# Reshaping a minibinder against thiamine diphosphokinase

One valine on a strand of Rickettsiales thiamine diphosphokinase offers a binder two things at once: a backbone to hydrogen-bond with and a greasy side chain to cover. Our starting design, a 63-residue minibinder, uses both, while its helices reach across the neighboring surface.

Target sequence: MQDRYRAFYEHIDIGLYHSILALNGDLPDKSFFDIGLPIIAADGAINSLYKMGIIPKVVIGDLDSAKVDLLYTIGNSGEFGARNDGATPISNRRVTSDDVTNFSSIDYTEVIRVPDQNSCDFEKSLQYLENKNLLPAIIVGMSGGYIDHILNNISIFLKNGSIFYAPSIVGYVIKAGETRVFTLSVDTKISLLGFSSAQISTKGLKWELEHYQMSFPGTNSSFNRTICETVSIEVHSGLSLVMIYLEKMKDYGSDII

Starting binder: MTYRLNPPAFQFIRQVSGGDLVGAVEIVAETDDDEELARRLNLDPEQLRVAVAIRDDFERQQQ

The two are predicted to dock like this:
Amino acid sequence: MQDRYRAFYEHIDIGLYHSILALNGDLPDKSFFDIGLPIIAADGAINSLYKMGIIPKVVIGDLDSAKVDLLYTIGNSGEFGARNDGATPISNRRVTSDDVTNFSSIDYTEVIRVPDQNSCDFEKSLQYLENKNLLPAIIVGMSGGYIDHILNNISIFLKNGSIFYAPSIVGYVIKAGETRVFTLSVDTKISLLGFSSAQISTKGLKWELEHYQMSFPGTNSSFNRTICETVSIEVHSGLSLVMIYLEKMKDYGSDII
Amino acid sequence: MTYRLNPPAFQFIRQVSGGDLVGAVEIVAETDDDEELARRLNLDPEQLRVAVAIRDDFERQQQ
Repeated sequence: MQDRYRAFYEHIDIGLYHSILALNGDLPDKSFFDIGLPIIAADGAINSLYKMGIIPKVVIGDLDSAKVDLLYTIGNSGEFGARNDGATPISNRRVTSDDVTNFSSIDYTEVIRVPDQNSCDFEKSLQYLENKNLLPAIIVGMSGGYIDHILNNISIFLKNGSIFYAPSIVGYVIKAGETRVFTLSVDTKISLLGFSSAQISTKGLKWELEHYQMSFPGTNSSFNRTICETVSIEVHSGLSLVMIYLEKMKDYGSDII
Repeated sequence: MTYRLNPPAFQFIRQVSGGDLVGAVEIVAETDDDEELARRLNLDPEQLRVAVAIRDDFERQQQ
């Protein structure tokens, strides 16, 4: 009741993860970010984090100084007054030079420029996390944007895998030769997709798969359900995205066949 | 290519950046002329003093 993310915390071992990566999409509430992991933000996520009063440890982005000059010339006011969803915002008073010079330097945000225009902020952030031994990460902000942005995020996630959390959905990548075993409540909704294809066997699902060929485009096992608490998913070949619904959805498509 | 912002500096850059925090940090770091810095970020005199303080801190970080 009080902890909206308890199902997620009970599902994963947070000690296995080294960071939270926040993308430019729908983020969980401020309380999710109090779990003690360093927060790395793609530059596009900064507005949402700021509205929640969250200062990330690292910000990663690409610079376009010409576009920045244009933005500051045309419409830069620099003032914020909006209240976020009832949370206390970062102070709205004007910052002074004494605030900056007299503040302790122990606590800071690193701002990192990655000038590669052939990769997006999500890709840049994953490379940074790998280089700093901050993987695996919990990725948030995967969804909530335009559908093409969501598809691109999934494409990048599938290549470099960690875990994503789009409340109430947790996402995993399972690669050829891997078997994942999950402990889940009975009647948990689970979707399995192959990218571009996967041959999969399962144990503990309502619609069991046995060396079943999935593909995108093609046929997959969306909205399957658990019938056992121990669920096994083996990928014989290819690559699978597995999405698990950690909270029971109120009467929405729970028996889709 | 890497700069550190203490919490007041982060708040200031976010407030003046117009949604591009990384770009605003680079403008502060690379703009040597105070009038040009004020023009690029549309700063009033008090804001310019803050931006100059941040630029000075960036220079110390690079040493």

Every structure here is predicted, and every verdict on binding is computed from those structures rather than measured. Each candidate makes swaps in the binder and is compared with the working design, the best one so far.

## Glycine 18 to serine, glutamate 26 to alanine

Binder Gly18 grazes target Asn76, while Glu26 lies against target Leu63 and forms a salt bridge with target Arg113. According to the structural model, these swaps decrease binding. No reliable pose emerges, though losing the charge pair is a plausible cause.

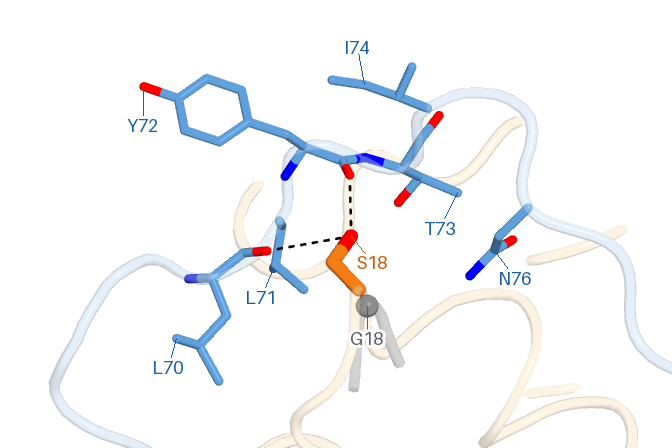
Glycine 18 to serine near target Tyr72 and Asn76, with the old side chain gray, the new one orange and target residues blue. In every panel, a dashed line is a polar contact in that particular model; the text follows the consensus of the predictions, so the two can differ.

## Phenylalanine 10 to serine, valine 50 to glutamine

The binder's Phe10 rests on target Ile55, Pro56 and Thr109, and its Val50 meets target Val95 and Thr96. Under these swaps, the interface is predicted to become much weaker. The binder's placement is uncertain, but polar side chains probably serve both greasy patches poorly.

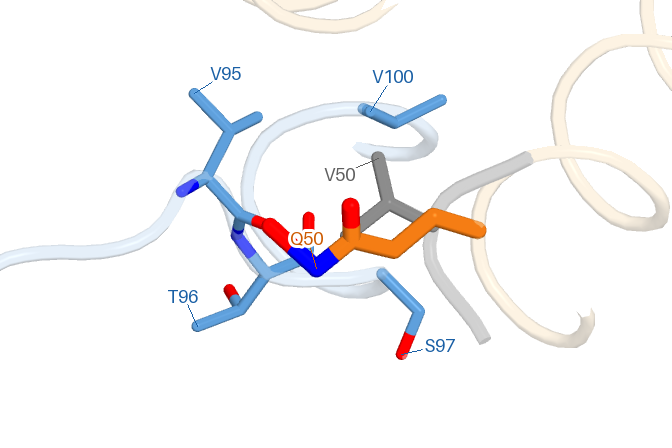
Valine 50 to glutamine beside target Val95, Thr96 and Val100.

## Asparagine 6 to arginine, proline 8 to glutamine

Binder Asn6 hydrogen-bonds to the backbone of target Val100, and Pro8 touches target Asp99, Val100 and Phe103. This candidate's predicted engagement fades, leaving no dependable pose. Longer side chains may fit badly where the binder's first helix begins.

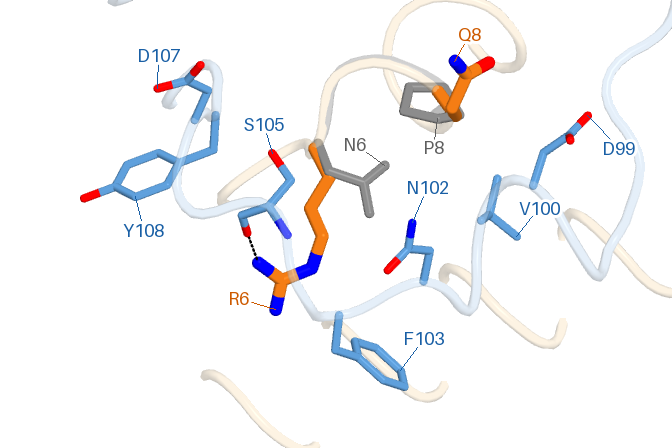
Asparagine 6 to arginine and proline 8 to glutamine, near target Asp99, Val100 and Phe103.

## Proline 7 to glutamine, alanine 9 to glutamate

In that helix, Pro7 contacts target Phe103 and Asp107, and Ala9 touches target Val100. The affinity forecast is a decline from the working design. New contacts are unresolved, but larger polar groups may be awkward against these mostly nonpolar partners.

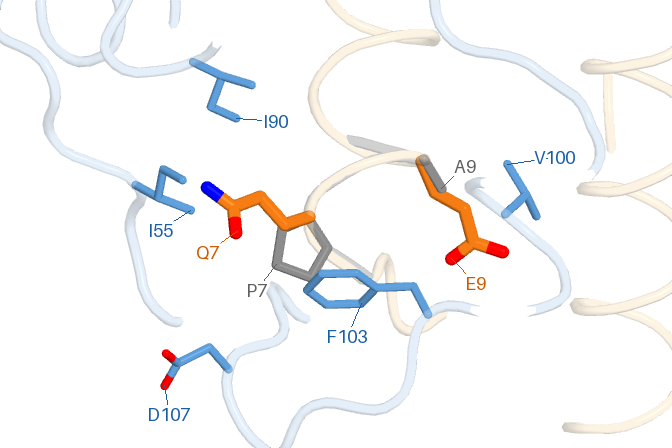
Proline 7 to glutamine and alanine 9 to glutamate, near target Val100, Phe103 and Asp107.

## Aspartate 20 to serine, leucine 41 to phenylalanine

Binder Asp20 sits in a loop near the like-charged target Asp43, and Leu41 skims target Tyr72 and Asn76. The model says this pair decreases binding. Removing a repulsion would ordinarily help, and with no trustworthy pose, the contacts don't explain the result.

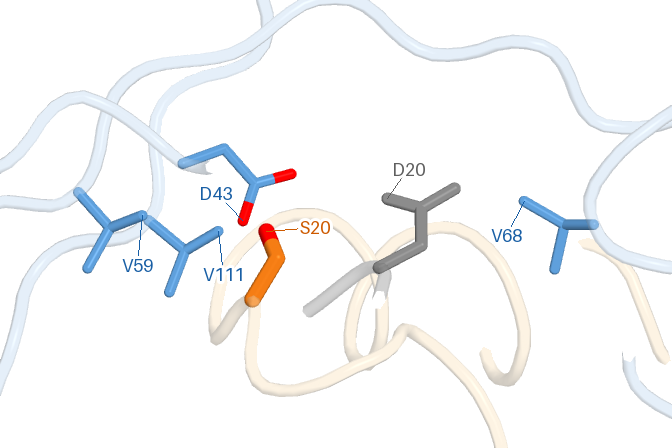
Aspartate 20 to serine, overlaid on the earlier pose near target Asp43.

## Phenylalanine 10 to alanine, arginine 14 to glutamate

Binder Phe10 covers the patch around target Ile55. One turn along, Arg14 hydrogen-bonds to target Asn47 and leans on target Tyr50. With both swapped, the interface is expected to become far weaker. No clear pose remains, and the lost ring, the reversed charge or both could be responsible.

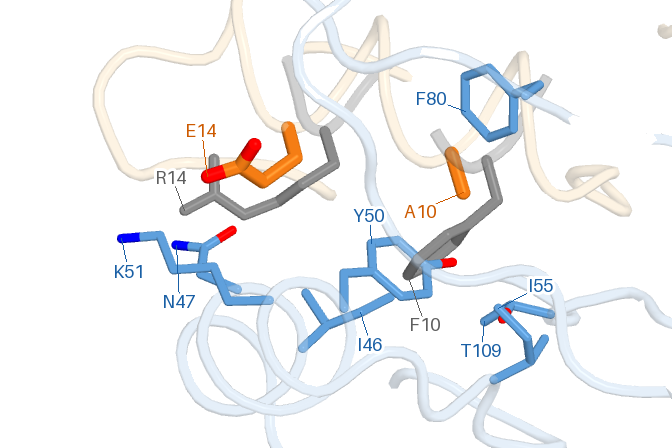
Phenylalanine 10 to alanine and arginine 14 to glutamate, near target Asn47, Tyr50 and Ile55.

## Phenylalanine 10 to tyrosine, alanine 53 to valine

Binder Phe10 still occupies that patch, while Ala53, in the fourth helix, touches target Ser97. This candidate's modelled engagement intensifies, and it becomes the working design.

The pose shifts, bringing Tyr10 against target Ile46 and Tyr50 with a hydrogen bond to target Asn47. Val53 adds contacts with target Val100 and Thr101, though Met1 loses its backbone bond to target Arg113. Keeping a ring while adding a hydroxyl may help, but neither swap is tested alone.

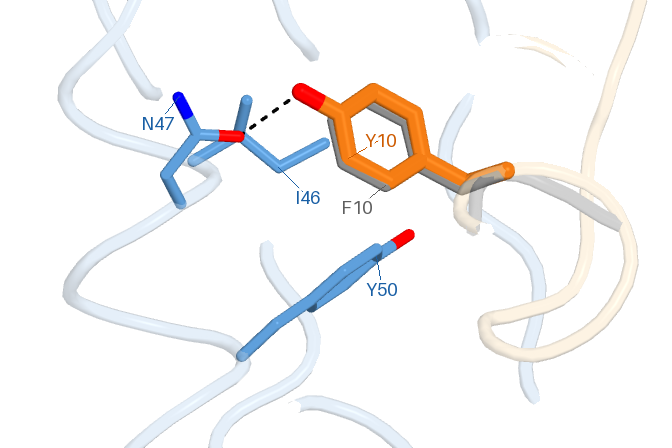
Phenylalanine 10 to tyrosine near target Ile46, Asn47 and Tyr50, with the old binder overlaid on the new pose.

## Glutamine 47 to leucine, valine 50 to isoleucine

In the binder's fourth helix, Gln47 lies against target Arg94, and Val50 against target Val95 and Thr96. Predicted affinity shows a steep decline. The pose is unresolved, but leucine may suit the charged neighbor poorly, or isoleucine may crowd a snug fit.

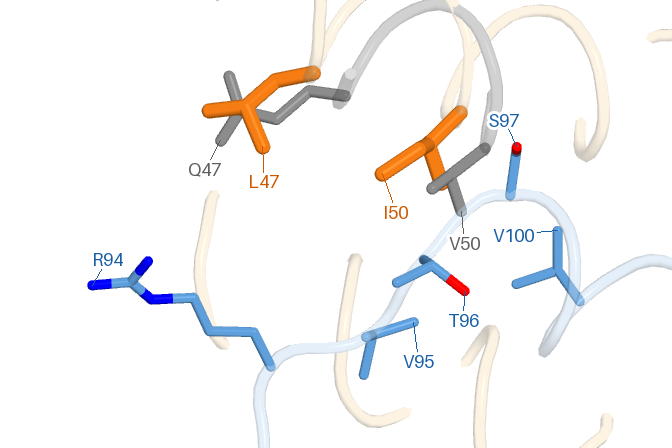
Glutamine 47 to leucine and valine 50 to isoleucine, beside target Arg94, Val95 and Thr96.

## Phenylalanine 12 to tyrosine, glutamine 47 to leucine

Binder Phe12 touches target Val95, next to where Gln47 meets target Arg94. According to the model, these swaps sharply decrease binding and leave no convincing pose. Leu47 appears in both this candidate and the previous one, which makes it a suspect without clearing its partners.

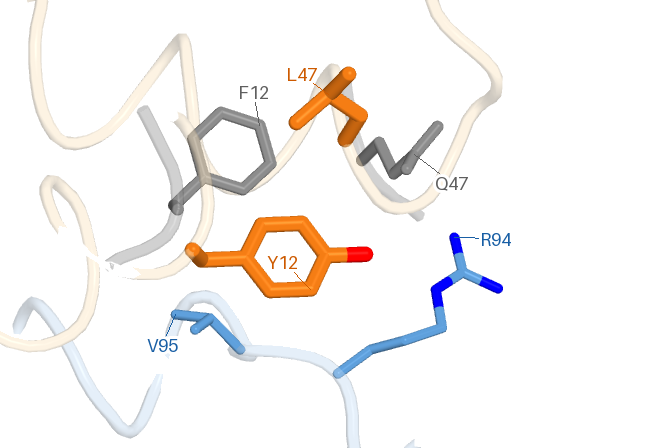
Phenylalanine 12 to tyrosine and glutamine 47 to leucine, overlaid on the earlier pose by target Arg94 and Val95.

## Tyrosine 3 to lysine, proline 7 to alanine

Binder Tyr3 pairs backbone to backbone with target Val111, and Pro7 now nestles among target Tyr50, Ile55, Phe80 and Phe103. Under these swaps, the computed interface becomes much weaker, with no settled placement. Lysine may support the strand less well, and alanine offers less surface and rigidity than proline.

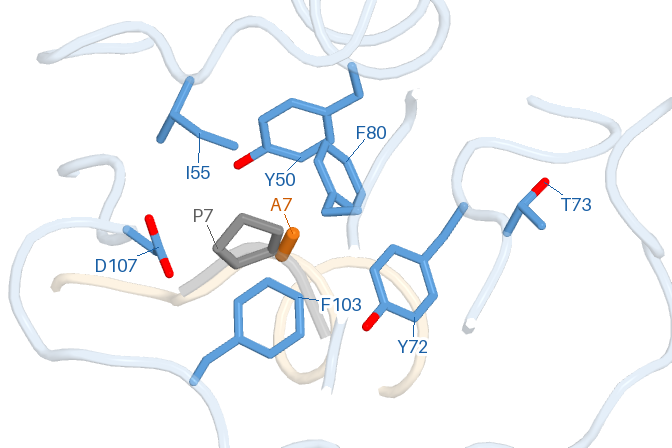
Proline 7 to alanine among target Tyr50, Ile55, Phe80 and Phe103.

## Arginine 14 to valine, glutamine 15 to arginine

Binder Arg14 now only brushes target Asn47, Leu63 and Ser65, and Gln15 hardly reaches target Val95. Predicted engagement intensifies, and both swaps are carried forward.

In a shifted pose, Val14 meets target Ile46 and Tyr50. Arg15 hydrogen-bonds to target Tyr50 and the backbones of target Ser91 and Arg93. Met1 regains its strand bond, and Tyr10 settles onto target Ile55 and Pro56. The gain plausibly comes from putting two marginal positions to work.

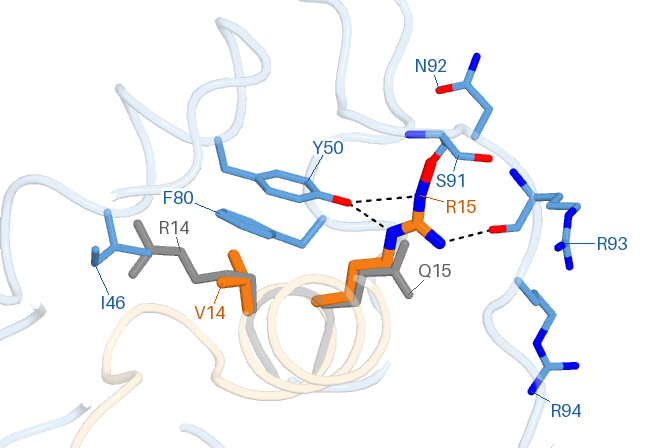
Arginine 14 to valine and glutamine 15 to arginine near target Ile46, Tyr50 and Ser91, with the old binder overlaid on the new pose.

## Methionine 1 to leucine, phenylalanine 12 to serine

Binder Met1 pairs with and rests against target Arg113, while Phe12 covers target Val95. Computed affinity falls far below that of the working design.

Leu1 makes no lasting contact, although Ser12 still touches target Val95. The pose moves, and Tyr10 leaves target Ile55, Pro56 and Thr109, suggesting that the damage spreads beyond the swapped positions.

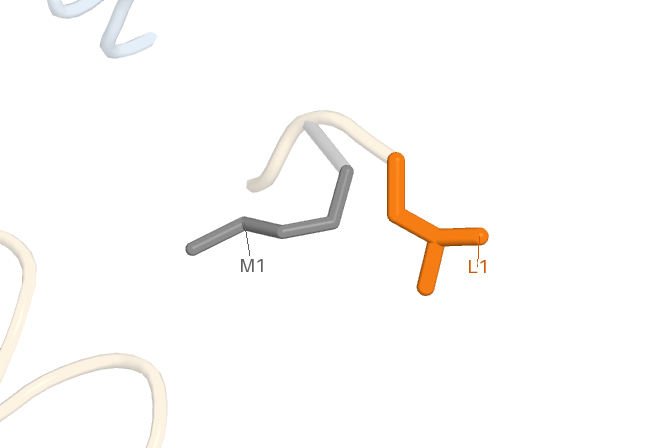
Methionine 1 to leucine, with the old binder overlaid on the new pose and no target residue close enough to draw.

## Phenylalanine 12 to methionine, arginine 15 to tyrosine

Binder Phe12 sits on target Val95, and Arg15 links target Tyr50, Ser91 and Arg93. The model indicates that this pair greatly decreases binding. It offers no firm pose, but tyrosine probably cannot reproduce arginine's hydrogen bonds, and flexible methionine may replace a flat ring poorly.

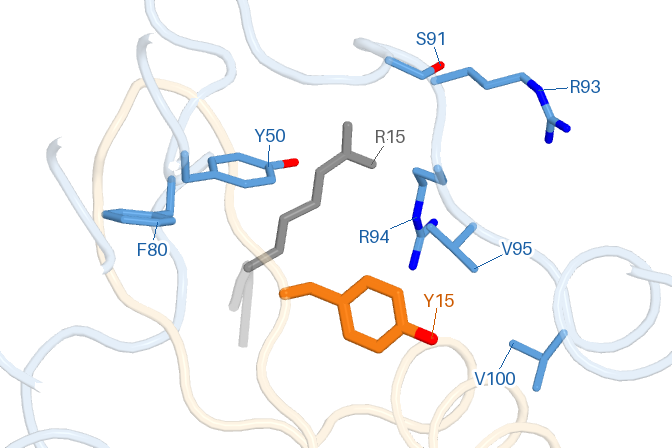
Arginine 15 to tyrosine, overlaid on the earlier pose near target Tyr50, Ser91 and Arg93.

## Proline 7 to methionine, isoleucine 54 to valine

Binder Pro7 contacts target Phe103, and Ile54 just reaches target Val100. With these swaps, the interface is predicted to become far weaker, and its geometry is unclear. Proline may help shape the start of the helix, although each replacement has come with a second swap.

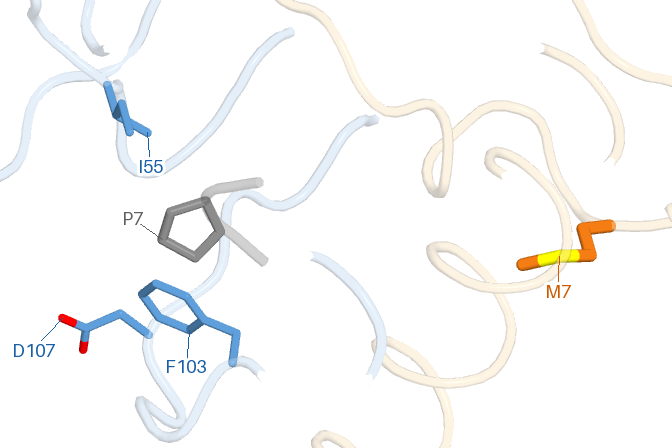
Proline 7 to methionine, overlaid on the earlier pose near target Ile55, Phe103 and Asp107.

## Serine 17 to aspartate, valine 22 to isoleucine

Binder Ser17 grazes target Tyr72, while Val22 fits among target Asp43, Gly61, Val111 and Arg113. This candidate's expected engagement fades sharply, and it cannot be placed reliably. Isoleucine may overfill the niche, or the added charge may be unwelcome.

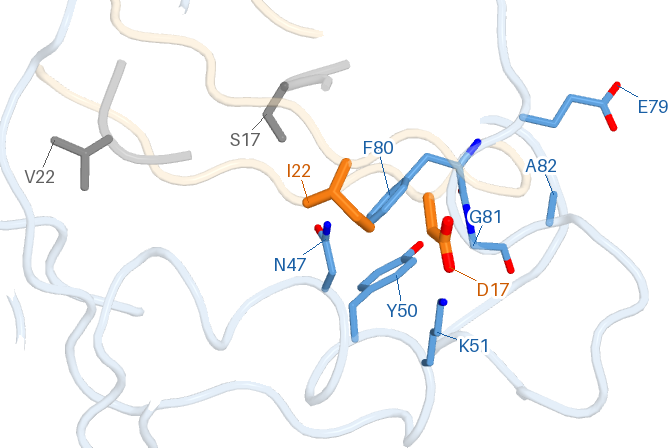
Serine 17 to aspartate and valine 22 to isoleucine, overlaid on the earlier pose with target Asn47, Tyr50 and Phe80.

## Glutamine 11 to aspartate, valine 53 to alanine

Binder Gln11 touches target Tyr50, Ile90 and Val95 and bonds to the backbone of target Ser91. Val53 meets target Val100. The affinity forecast is an improvement, so both swaps enter the working design.

Asp11 hydrogen-bonds to target Tyr50 and Thr88, whose hydroxyls likely suit a short carboxylate. The restored Ala53 touches target Ser97, and Asn6 moves its hydrogen bonding to the backbones of target Asp99 and Asn102. Any of these changes could contribute.

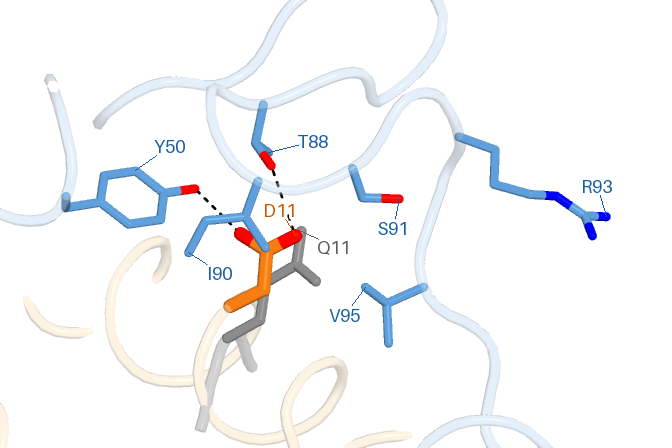
Glutamine 11 to aspartate among target Tyr50, Thr88, Ile90 and Val95.

## Asparagine 6 to leucine, leucine 21 to phenylalanine

Binder Asn6 holds those backbone bonds, while Leu21 fills a patch formed by target Ile46, Val59 and Val111. According to the model, the swaps strongly decrease binding.

Phe21 keeps the same nonpolar partners but lacks Leu21's backbone bond to target Asp43. Leu6 touches target Phe103 and cannot make asparagine's bonds, and Asp11 loses target Thr88. The missing hydrogen bonds probably outweigh a salt bridge gained between binder Asp44 and target Arg94.

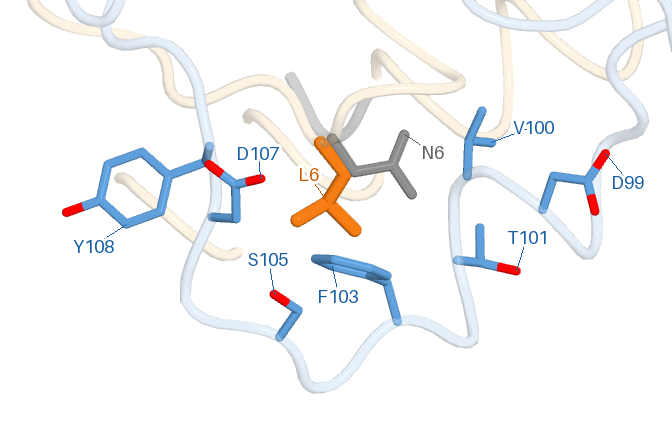
Asparagine 6 to leucine near target Asp99, Val100 and Phe103.

## Arginine 4 to lysine, leucine 21 to isoleucine

Binder Arg4 lies along target Tyr108, and Leu21 occupies the same nonpolar patch. Under these swaps, the predicted interface is neither clearly stronger nor weaker, so the working design stays. Lys4 touches target Tyr108 and Glu110, while Ile21 keeps target Ile46 and Val111. Similar chemistry seems to preserve most of the fit.

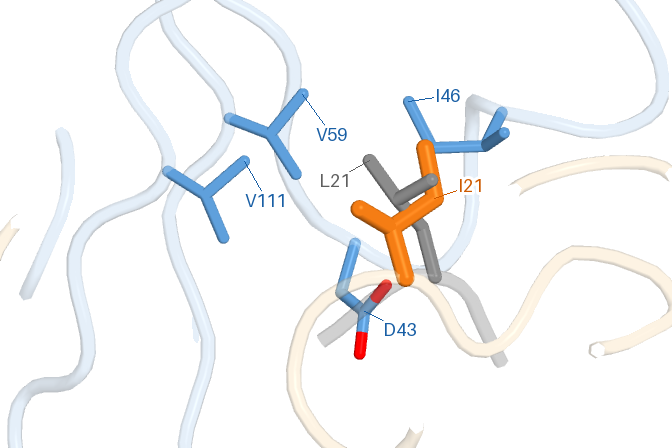
Leucine 21 to isoleucine beside target Asp43, Ile46, Val59 and Val111.

## The resulting design and what the target wants

The best design carries phenylalanine 10 to tyrosine, glutamine 11 to aspartate, arginine 14 to valine and glutamine 15 to arginine. It is predicted to bind far better than the start, with a confidently modelled interface.

Final binder: MTYRLNPPAYDFIVRVSGGDLVGAVEIVAETDDDEELARRLNLDPEQLRVAVAIRDDFERQQQ

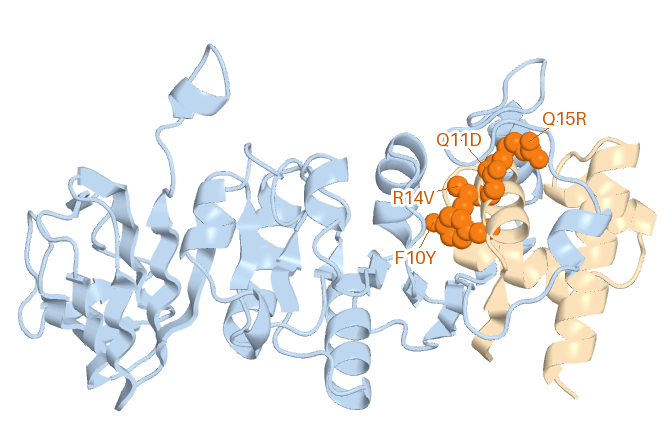
The final complex, with the target pale blue, the binder pale orange and side chains that differ from the start as orange spheres.

The predictions favor a binder strand whose positions 1, 3 and 5 pair with target Arg113, Val111 and Thr109. Beside it, they favor an aliphatic side chain at binder position 21 and a compact valine at 22, both covering target Val111.

The retained swaps all lie in the first helix. There the models prefer tyrosine at 10 against target Ile55 and Pro56, aspartate at 11 to accept hydrogen bonds from target Tyr50 and Thr88, and a small nonpolar residue at 14. Arg15 is kept too, though its contacts do not persist in the final model.

Elsewhere, the predictions favor keeping the binder's hydrogen-bonding Asn6, rigid Pro7, and nonpolar Phe12 and Val50 around target Val95. They argue against removing the ring at 10, placing leucine at 47 or enlarging the valines at 22 and 50. Because the swaps come in pairs, each of these single-position preferences remains an inference.